The surface to cover on this target, a single-stranded DNA-binding protein from Eubacteriales, is a sheet of strands with loops at its edge. Greasy and aromatic side chains sit in the middle of it, charges of both signs lie around them, and a proline and glycine mark one border. The binder is a minibinder of 63 residues that lays two helices across this patch. Every structure and every binding effect discussed here, however plausible, is computed, not measured.

Target sequence: MNCVSLVGRLTKDPELRYIPGSGTPVATFTIAIDRDYSKKDGTKDTDFIFIEVMGKTAEYVSSYITKGRLVSIQGSIRVDNYQDQSGERKNFTKVSAKRVKSLSSIKKSAIEEPEFQPIDDNDVPF

Starting binder sequence: GMSAEEAIEMLMEQFFQFMRMAEEMRRDGDDPDEYEFYLQYMQYQFNRLIEEVEEMLREAENQ

The predicted pose of the binder on its target:
């Protein structure tokens, strides 16, 4: 079982590209997740996690989800091994997302309600 | 498909996109850990793209 669920904010707008030859859309972005540490020495650790989305979901993400957006990610962890230009073996850990859900429906109106209710464009009913 | 010229243009466009992002992050300079992560990401993604283009060009030559 390789399953991961993450909640975090995009650090930049997604990048959309198409795989040469096949034309498969691929959207990539990084989310930031603050670690919940009670440190007051002025340090705050943040986890940066690379997200990759393929297919129609990739085009959706690149069109509607932008820097700073709070999202829910469901997918699997992939560890890719590769060789860099100097011939050194490296690895890179990414999340292959199957579902991306926007949680940025948080109302910022101080007029009405203090309640936070995420709204997603991709309704992911359980 | 894609010609060798189109593949080279794709690689160059992606390289420029990576460089623009890196420059933007340097200017906004809020989190050095995010910048270091992005450099690793750029390296990984560009290697991936090179391999994809090489495979595509190899396939096109056999067609």
């Amino acid at each position: 079982m390789n399953c991961v669920s993450l909640v975090g904010r995009l650090t930049k707008d997604p990048e959309l590209r198409y795989i040469p030859g096949s034309g498969t859309p691929v959207a990539t972005f990084t989310i930031a997740i603050d670690r919940d540490y009670s440190k007051k020495d002025g340090t705050k650790d943040t986890d940066f996690i690379f997200i990759e989305v393929m297919g129609k979901t990739a085009e959706y993400v690149s069109s509607y989800i932008t820097k700073g957006r709070l999202v829910s990610i469901q997918g699997s962890i992939r560890v890719d091994n590769y060789q860099d230009q100097s011939g050194e073996r490296k690895n890179f850990t990414k999340v292959s997302a199957k579902r991306v859900k926007s949680l940025s429906s948080i109302k910022k109106s101080a007029i009405e309600e203090p309640e936070f209710q995420p709204i997603d464009d991709n309704d992911v009913p359980f | 498909g894609m010609s060798a010229e189109e593949a080279i243009e794709m690689l160059m466009e992606q390289f420029f996109q990576f460089m623009r992002m890196a420059e933007e992050m340097r200017r906004d300079g809020d989190d050095p850990d995010e910048y270091e992560f992005y450099l690793q990401y750029m390296q990984y993604q560009f290697n991936r793209l090179i391999e994809e283009v090489e495979e595509m060009l190899r396939e096109a030559e056999n067609q």

On the target, the greasy centre is Phe48, Ile49, Phe50 and Phe92. Around it lie Lys12, Glu15, Arg17, Asp80, Tyr82 and Lys94, with Pro20 and Gly21 at the border. In the starting binder, Phe37 on helix 2 sits over the centre, Tyr41 and Tyr44 lie nearby, and several methionines reach the edges.

Let us begin at that border. The binder's Met10, on helix 1, rests against the target's Pro20. Suppose we make the replacement methionine 10 to glutamine: is the variant predicted to improve on the working design? Yes, it is a predicted improvement, and a plain one. The side chain of Gln10 now hydrogen-bonds to the backbone of the target's Tyr18, while the binder's Met2 and Ala7 take up contact with Pro20. The likely reason is that a polar side chain can satisfy exposed backbone here, where methionine cannot. Gln10 joins the working design.

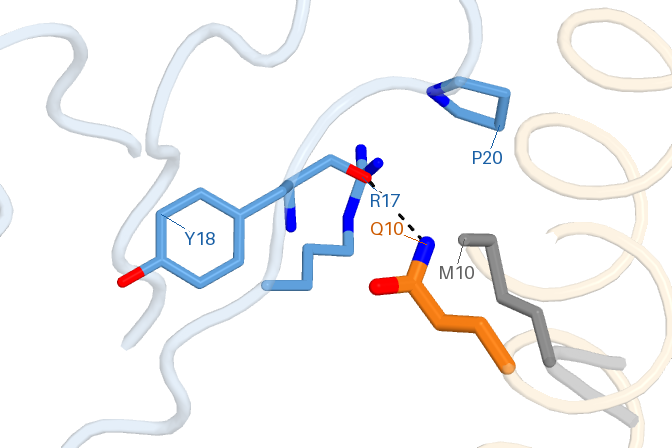
Close-up of methionine 10 to glutamine, old side chain gray and new one orange, with the target's Arg17, Tyr18 and Pro20 in blue. These views use one predicted model apiece and draw its polar contacts as dashes; the discussion ignores those that don't recur across predictions.

Next, two replacements on helix 2 together: glutamate 34 to isoleucine and methionine 56 to serine. Glu34 touches the target's Thr11 and Phe48 and forms a salt bridge with Lys12; Met56 lies against Pro20 and Gly21. What does the pair do to affinity for the target? It is predicted to reduce it, by a large margin. The model gives no trustworthy placement for the pair, so there are no new contacts to read. Isoleucine cannot pair with a lysine, and serine offers less greasy surface to a proline; either loss could matter. The working design is unchanged.

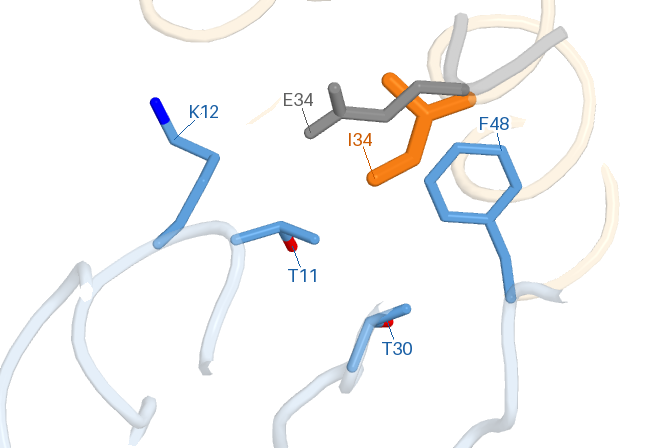
Close-up of glutamate 34 to isoleucine, with the target's Thr11, Lys12, Thr30 and Phe48.

Now methionine 25 to glutamine, on helix 1, and arginine 48 to isoleucine, on helix 2. Met25 touches the target's Lys12. The binder's Arg48 forms a salt bridge with the target's Glu52, though it also sits near two like charges, Arg17 and Lys94. How does this variant compare with the working design in affinity? It is predicted to fall short. Again the modelled pose is too uncertain to interpret. Losing the positive charge that pairs with Glu52 is a fair suspect, but the two replacements are not separated. Neither is kept.

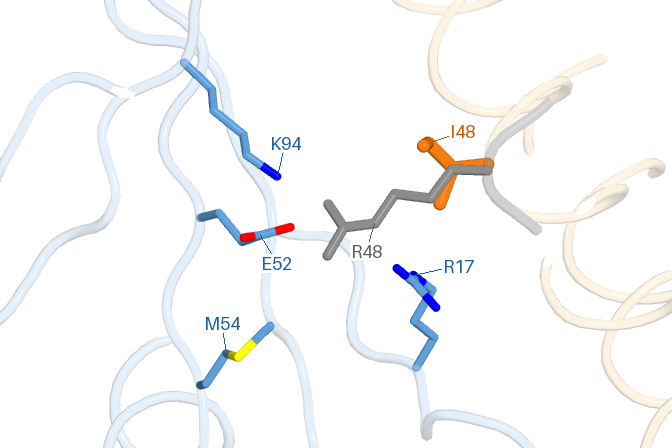
Close-up of arginine 48 to isoleucine, with the target's Arg17, Glu52, Met54 and Lys94.

What about the middle of the interface? The binder's Tyr41 touches the target's Phe50 and Phe92, and hydrogen-bonds to Glu15 and Thr28. Would you expect tyrosine 41 to methionine, which must give up those hydrogen bonds, to destabilise the complex? No, the complex is predicted to be stabilised, and by a large margin. Met41 keeps both phenylalanines, and nearby Gln10 and Gln45 touch Arg17 and Phe50. A flexible, greasy side chain probably suits this aromatic floor, though the contacts alone do not explain so large a gain. Met41 is carried forward.

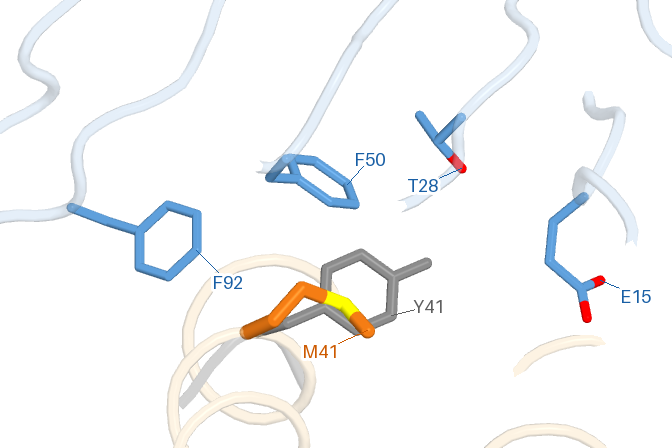
Close-up of tyrosine 41 to methionine, with the target's Glu15, Thr28, Phe50 and Phe92.

Further along helix 2, take asparagine 47 to glutamate with glutamate 52 to phenylalanine. Asn47 touches the target's Tyr82; the binder's Glu52 forms a salt bridge with the target's Arg17 and lies against Pro20. Is this pair predicted to be an improvement? No, it is a large step backward in the prediction. No reliable pose emerges. Phenylalanine cannot replace the charge that meets Arg17, which may be the main harm, but the new glutamate at 47 could contribute. Both are dropped.

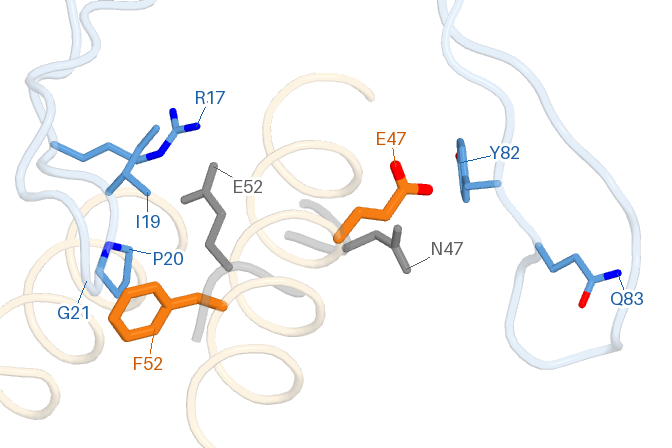
Asparagine 47 to glutamate and glutamate 52 to phenylalanine, laid onto the earlier design's pose, with the target's Arg17, Ile19, Pro20, Gly21, Tyr82 and Gln83.

Return to Met56, near the end of helix 2 and against the target's Pro20. What does methionine 56 to histidine, on its own, do to affinity? It is predicted to leave it about where it was. His56 touches Pro20 and also Gly21, while Met2 loses its contact with Tyr18. A ring can probably cover the proline about as well as methionine does. With no gain, Met56 stays.

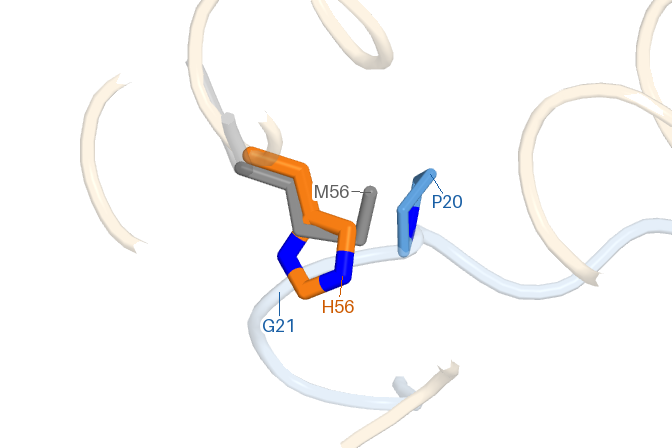
Close-up of methionine 56 to histidine, with the target's Pro20 and Gly21.

Now consider the binder's Tyr44, in the middle of helix 2. It hydrogen-bonds to the target's Asp80 and Lys94 and touches Phe50 and Tyr82 as well as Phe92. How does tyrosine 44 to serine compare with the working design? It is predicted to fall far short. Ser44 still reaches Tyr82 and Phe92, but the hydrogen bonds to Asp80 and Lys94 are gone. A new hydrogen bond from Tyr38 to Thr11 does not make up for it. Serine is probably too small to do the work of a large aromatic side chain here. Tyr44 remains.

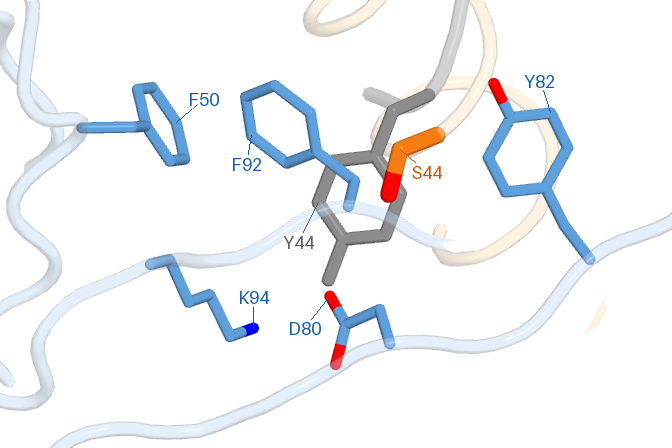
Close-up of tyrosine 44 to serine, with the target's Phe50, Asp80, Tyr82, Phe92 and Lys94.

Two replacements come together on helix 1: glutamine 14 to isoleucine and methionine 21 to glutamine. Gln14 touches the target's Arg17, and Met21 touches Lys12. Would you expect them to destabilise the complex? No, it is predicted to be plainly more stable. Ile14 touches both Glu15 and Arg17, Gln21 keeps Lys12, and the backbone of Met2 gains a hydrogen bond with Gly21. Perhaps isoleucine meets the nonpolar parts of those long side chains, while glutamine is at ease beside a lysine; the round does not divide the credit. Both are carried forward.

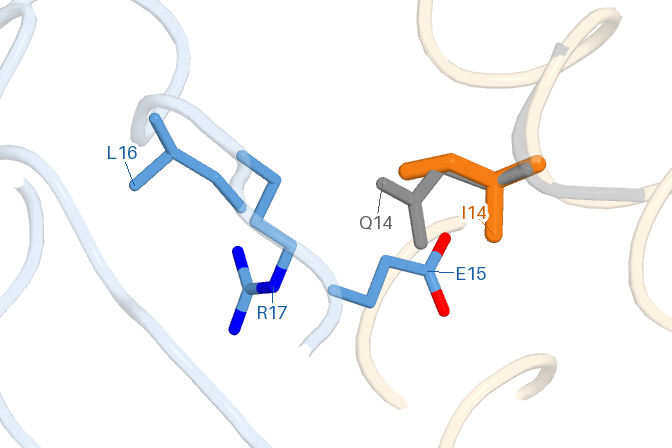
Close-up of glutamine 14 to isoleucine, with the target's Glu15, Leu16 and Arg17.

Can Asn47, which touches the target's Tyr82, be bettered by something aromatic? Is asparagine 47 to tyrosine predicted to improve on the working design? No, the two are roughly equal. Tyr47 touches Tyr82, just as asparagine does, so the larger ring adds no recorded contact. Asn47 stays.

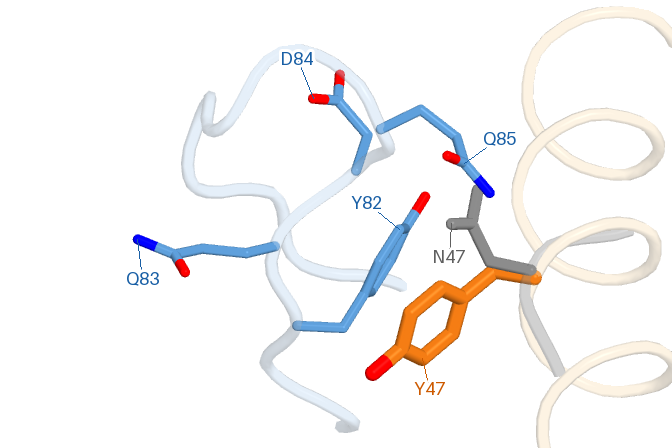
Close-up of asparagine 47 to tyrosine, with the target's Tyr82, Gln83, Asp84 and Gln85.

Here are four replacements on helix 2 at once: glutamate 34 to alanine, glutamine 40 to methionine, methionine 41 to lysine and glutamine 43 to phenylalanine. Glu34 touches Thr11 and Phe48 and pairs with Lys12; Gln40 only grazes Phe92; Met41 lies on Phe50 and Phe92; Gln43 hydrogen-bonds to Asp84. What does the set do to affinity? It is predicted to reduce it. There are gains: Lys41 pairs with Glu15, and Phe43 touches Tyr82, Asp84 and Lys90. But Ala34 keeps only Phe48, and a charge now sits over the aromatic floor. Either could be the cost, and the four cannot be untangled. None is kept.

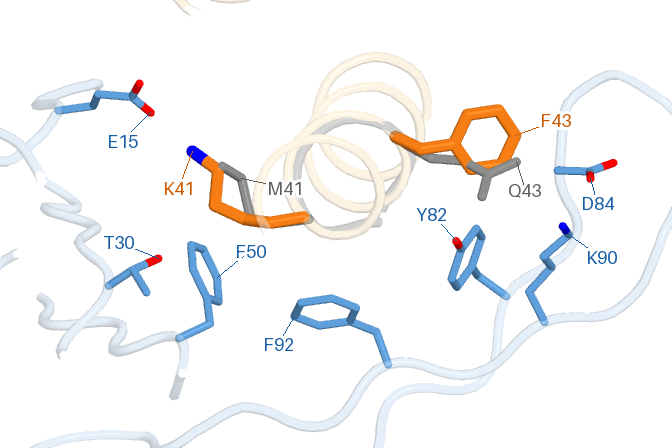
Close-up of methionine 41 to lysine and glutamine 43 to phenylalanine, with the target's Glu15, Thr30, Phe50, Tyr82, Asp84, Lys90 and Phe92.

Another four follow, on both helices: glutamine 17 to arginine, phenylalanine 18 to tyrosine, glutamine 45 to glutamate and leucine 49 to methionine. Gln17 and Phe18 hardly reach the target's Glu15, Gln45 touches Phe50, and Leu49 touches the target's Arg17. How does this variant compare in affinity? It is predicted to outperform the working design, plainly. The binder's Arg17 now pairs with the target's Glu15, which Tyr18 also touches. Glu45 pairs with the target's Arg17 while keeping Phe50, although it sits near the like charge of the target's Glu52. Met49 keeps its contact, and the backbone of Gly1 gains a hydrogen bond with Gly21. Two new pairs of opposite charge are the likeliest help, but the credit is shared. All four are carried forward.

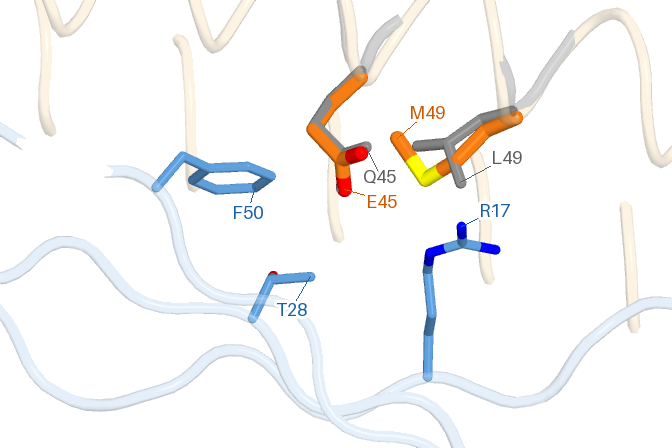
Close-up of glutamine 45 to glutamate and leucine 49 to methionine, with the target's Arg17, Thr28 and Phe50.

So what if charges are taken away? Try arginine 17 to glutamine with glutamate 52 to leucine. The binder's Arg17 pairs with the target's Glu15, and the binder's Glu52 pairs with the target's Arg17 and touches Pro20. Would you expect this to destabilise the complex? Yes, the prediction is a large loss of stability. Gln17 barely reaches Glu15, and Leu52 keeps Pro20 but not the salt bridge. Gly1 also loses its hydrogen bond with Gly21. Losing two charge pairs at once is the plausible reason, with no telling which weighs more. Both charges stay.

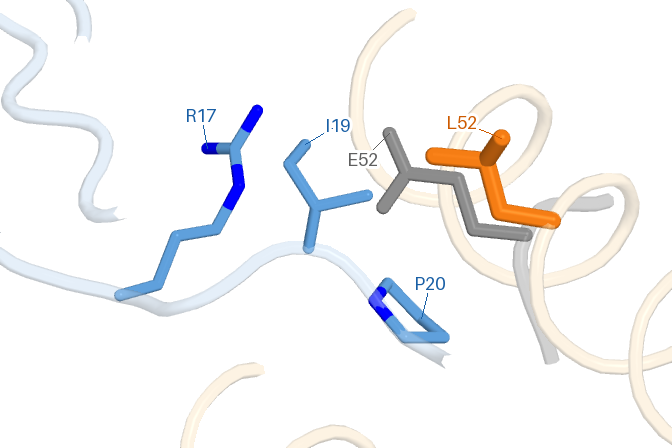
Close-up of glutamate 52 to leucine, with the target's Arg17, Ile19 and Pro20.

And if a charge is kept but its carrier changes? Take glutamine 43 to lysine and arginine 48 to lysine. Gln43 brushes Tyr82, Asp84 and Lys90; the binder's Arg48 pairs with the target's Glu52, near Arg17 and Lys94. Is the pair predicted to be an improvement? No, it comes out roughly equal. Lys43 makes no steady contact, but Lys48 keeps the salt bridge, and the same like charges lie nearby. That retained charge may be why little changes. Neither is adopted.

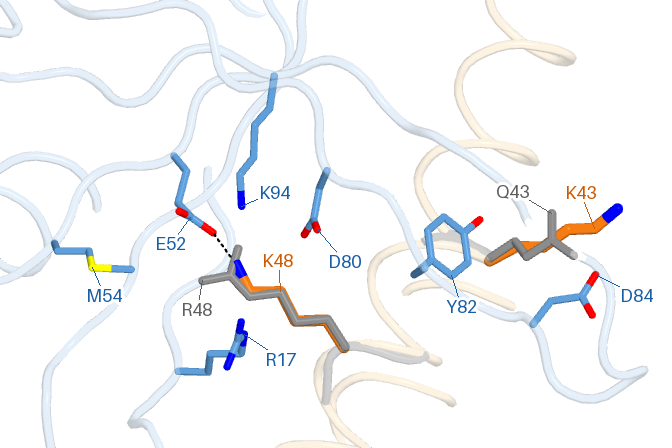
Close-up of glutamine 43 to lysine and arginine 48 to lysine, with the target's Arg17, Glu52, Met54, Asp80, Tyr82, Asp84 and Lys94.

Four more, spread along the chain: glycine 1 to glutamine, tyrosine 18 to leucine, methionine 41 to leucine and arginine 48 to tryptophan. Gly1 hydrogen-bonds through its backbone with Gly21, Tyr18 touches Glu15, Met41 covers Phe50 and Phe92, and Arg48 pairs with the target's Glu52. What does this set do to affinity? It is predicted to reduce it greatly. The pose is not dependable. Tryptophan carries no charge for Glu52, which is one possible cause among four. The working design stands.

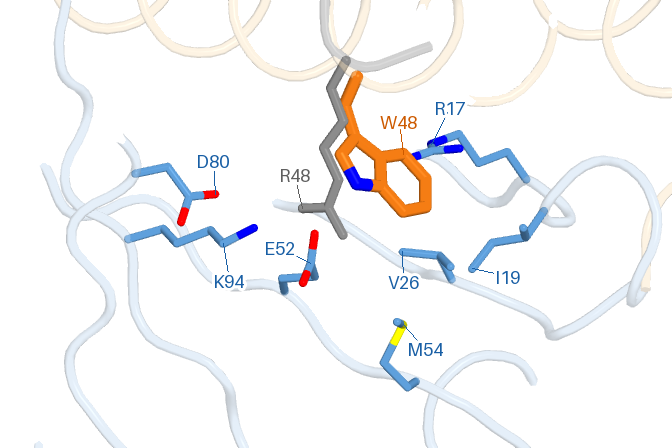
Arginine 48 to tryptophan, laid onto the earlier design's pose, with the target's Arg17, Ile19, Val26, Glu52, Met54, Asp80 and Lys94.

The surroundings of Asn47 have changed since we tested it, so ask again: asparagine 47 to tyrosine. Asn47 now touches Tyr82 and its side chain hydrogen-bonds to the backbone of Gln83. How does the variant compare? It is predicted to match the working design closely. Tyr47 touches Tyr82, Asp84 and Gln85, and hydrogen-bonds to the backbone of Gln85 instead. One hydrogen bond seems to be traded for another, and the additional contacts bring no predicted gain. Asparagine is retained.

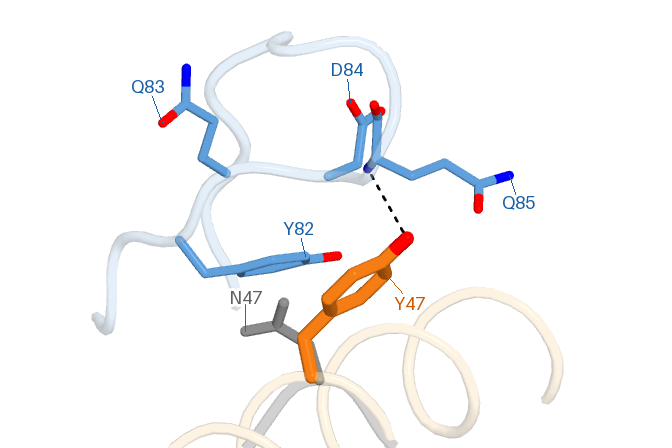
Close-up of asparagine 47 to tyrosine in the later working design, with the target's Tyr82, Gln83, Asp84 and Gln85.

Consider methionine 2 to glutamine, alanine 7 to threonine, arginine 17 to histidine and methionine 41 to valine, all together. Met2 touches Tyr18 and Pro20, Ala7 touches Pro20, the binder's Arg17 pairs with Glu15, and Met41 covers Phe50 and Phe92. Would you expect this to destabilise the complex? Yes, and the predicted loss is large. No pose can be relied on. Valine is shorter than methionine and histidine a less certain positive charge than arginine, so both are suspects, but nothing isolates them. All four are set aside.

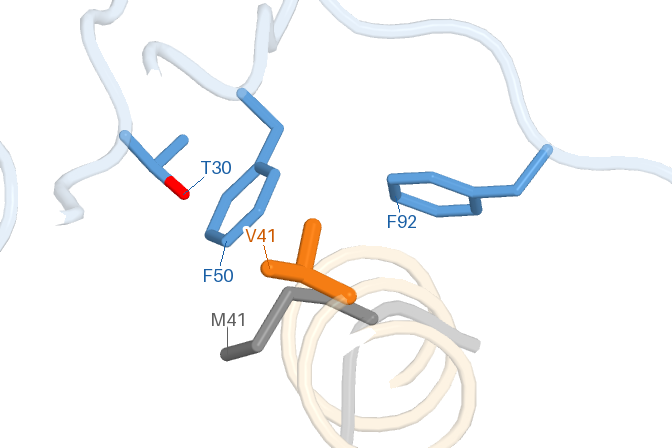
Methionine 41 to valine, laid onto the earlier design's pose, with the target's Thr30, Phe50 and Phe92.

Does the improved interface now tolerate tyrosine 44 to serine? Tyr44 still hydrogen-bonds to Asp80 and Lys94 and touches Tyr82 and Phe92. Is the variant predicted to be an improvement? No, it is a large step backward. This time there is no settled pose to examine, but the loss of a large aromatic side chain with its hydrogen bonds again fits the result. Tyr44 stays.

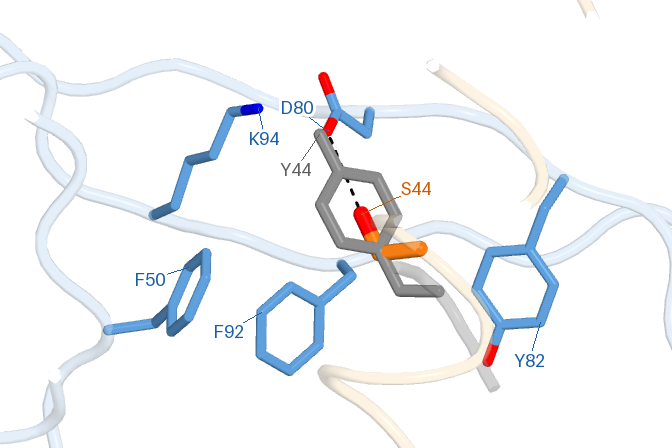
Close-up of tyrosine 44 to serine in the later working design, with the target's Phe50, Asp80, Tyr82, Phe92 and Lys94.

Finally for the binder's first residue: glycine 1 to serine. Gly1 shares a backbone hydrogen bond with the target's Gly21. What does the replacement do to affinity? It is predicted to leave it about the same. Ser1 only grazes Gly21, and the salt bridge between the binder's Glu45 and the target's Arg17 also disappears from the model. Neither contact, then, seems decisive by this prediction. Glycine is kept.

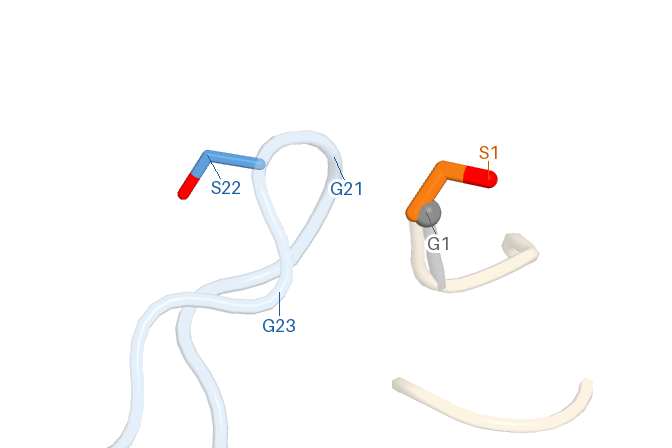
Close-up of glycine 1 to serine, with the target's Gly21, Ser22 and Gly23.

The best design overall is therefore the one standing since arginine 17, tyrosine 18, glutamate 45 and methionine 49 came in together, on top of Gln10, Ile14, Gln21 and Met41. It is predicted to bind far better than the start, with a confidently modelled interface.

Best design sequence: GMSAEEAIEQLMEIFFRYMRQAEEMRRDGDDPDEYEFYLQMMQYEFNRMIEEVEEMLREAENQ

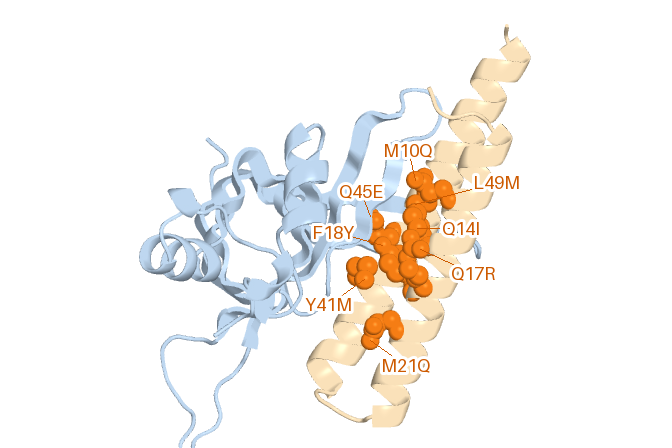
The whole final complex, target pale blue and binder pale orange, with the side chains that differ from the start shown as orange spheres.

What, then, does this target want from a binder? The predictions favor a greasy, flexible side chain at position 41, over Phe50 and Phe92. Methionine clearly beats tyrosine there, while lysine, leucine and valine appear only in mixed sets that lose. Position 44 wants a large aromatic side chain that can also hydrogen-bond to Asp80 and Lys94; serine fails there twice, alone each time. Phe37 covers the greasy centre throughout, but it is never varied, so its importance is only presumed.

Around that centre, match charge with charge. A negative side chain at 52 faces the target's Arg17, and both sets that remove it lose heavily. A positive one at 48 faces the target's Glu52: lysine serves about as well as arginine, while the sets with uncharged replacements lose. Arginine at 17, facing Glu15, and glutamate at 34, facing Lys12, look useful too, though each is tested only in company. Glutamate 45 arrives in a winning set, yet its salt bridge can vanish from the model without a predicted cost.

At the border, a side chain at 10 that hydrogen-bonds to the backbone of Tyr18 is favored over a purely greasy one. Positions 1, 47 and 56 are more forgiving: serine, tyrosine and histidine respectively change little when tried alone. What to avoid, on these predictions, is shrinking the aromatic side chain at 44, stripping the charges that face Arg17 and Glu52, and assuming that more contacts must mean tighter binding.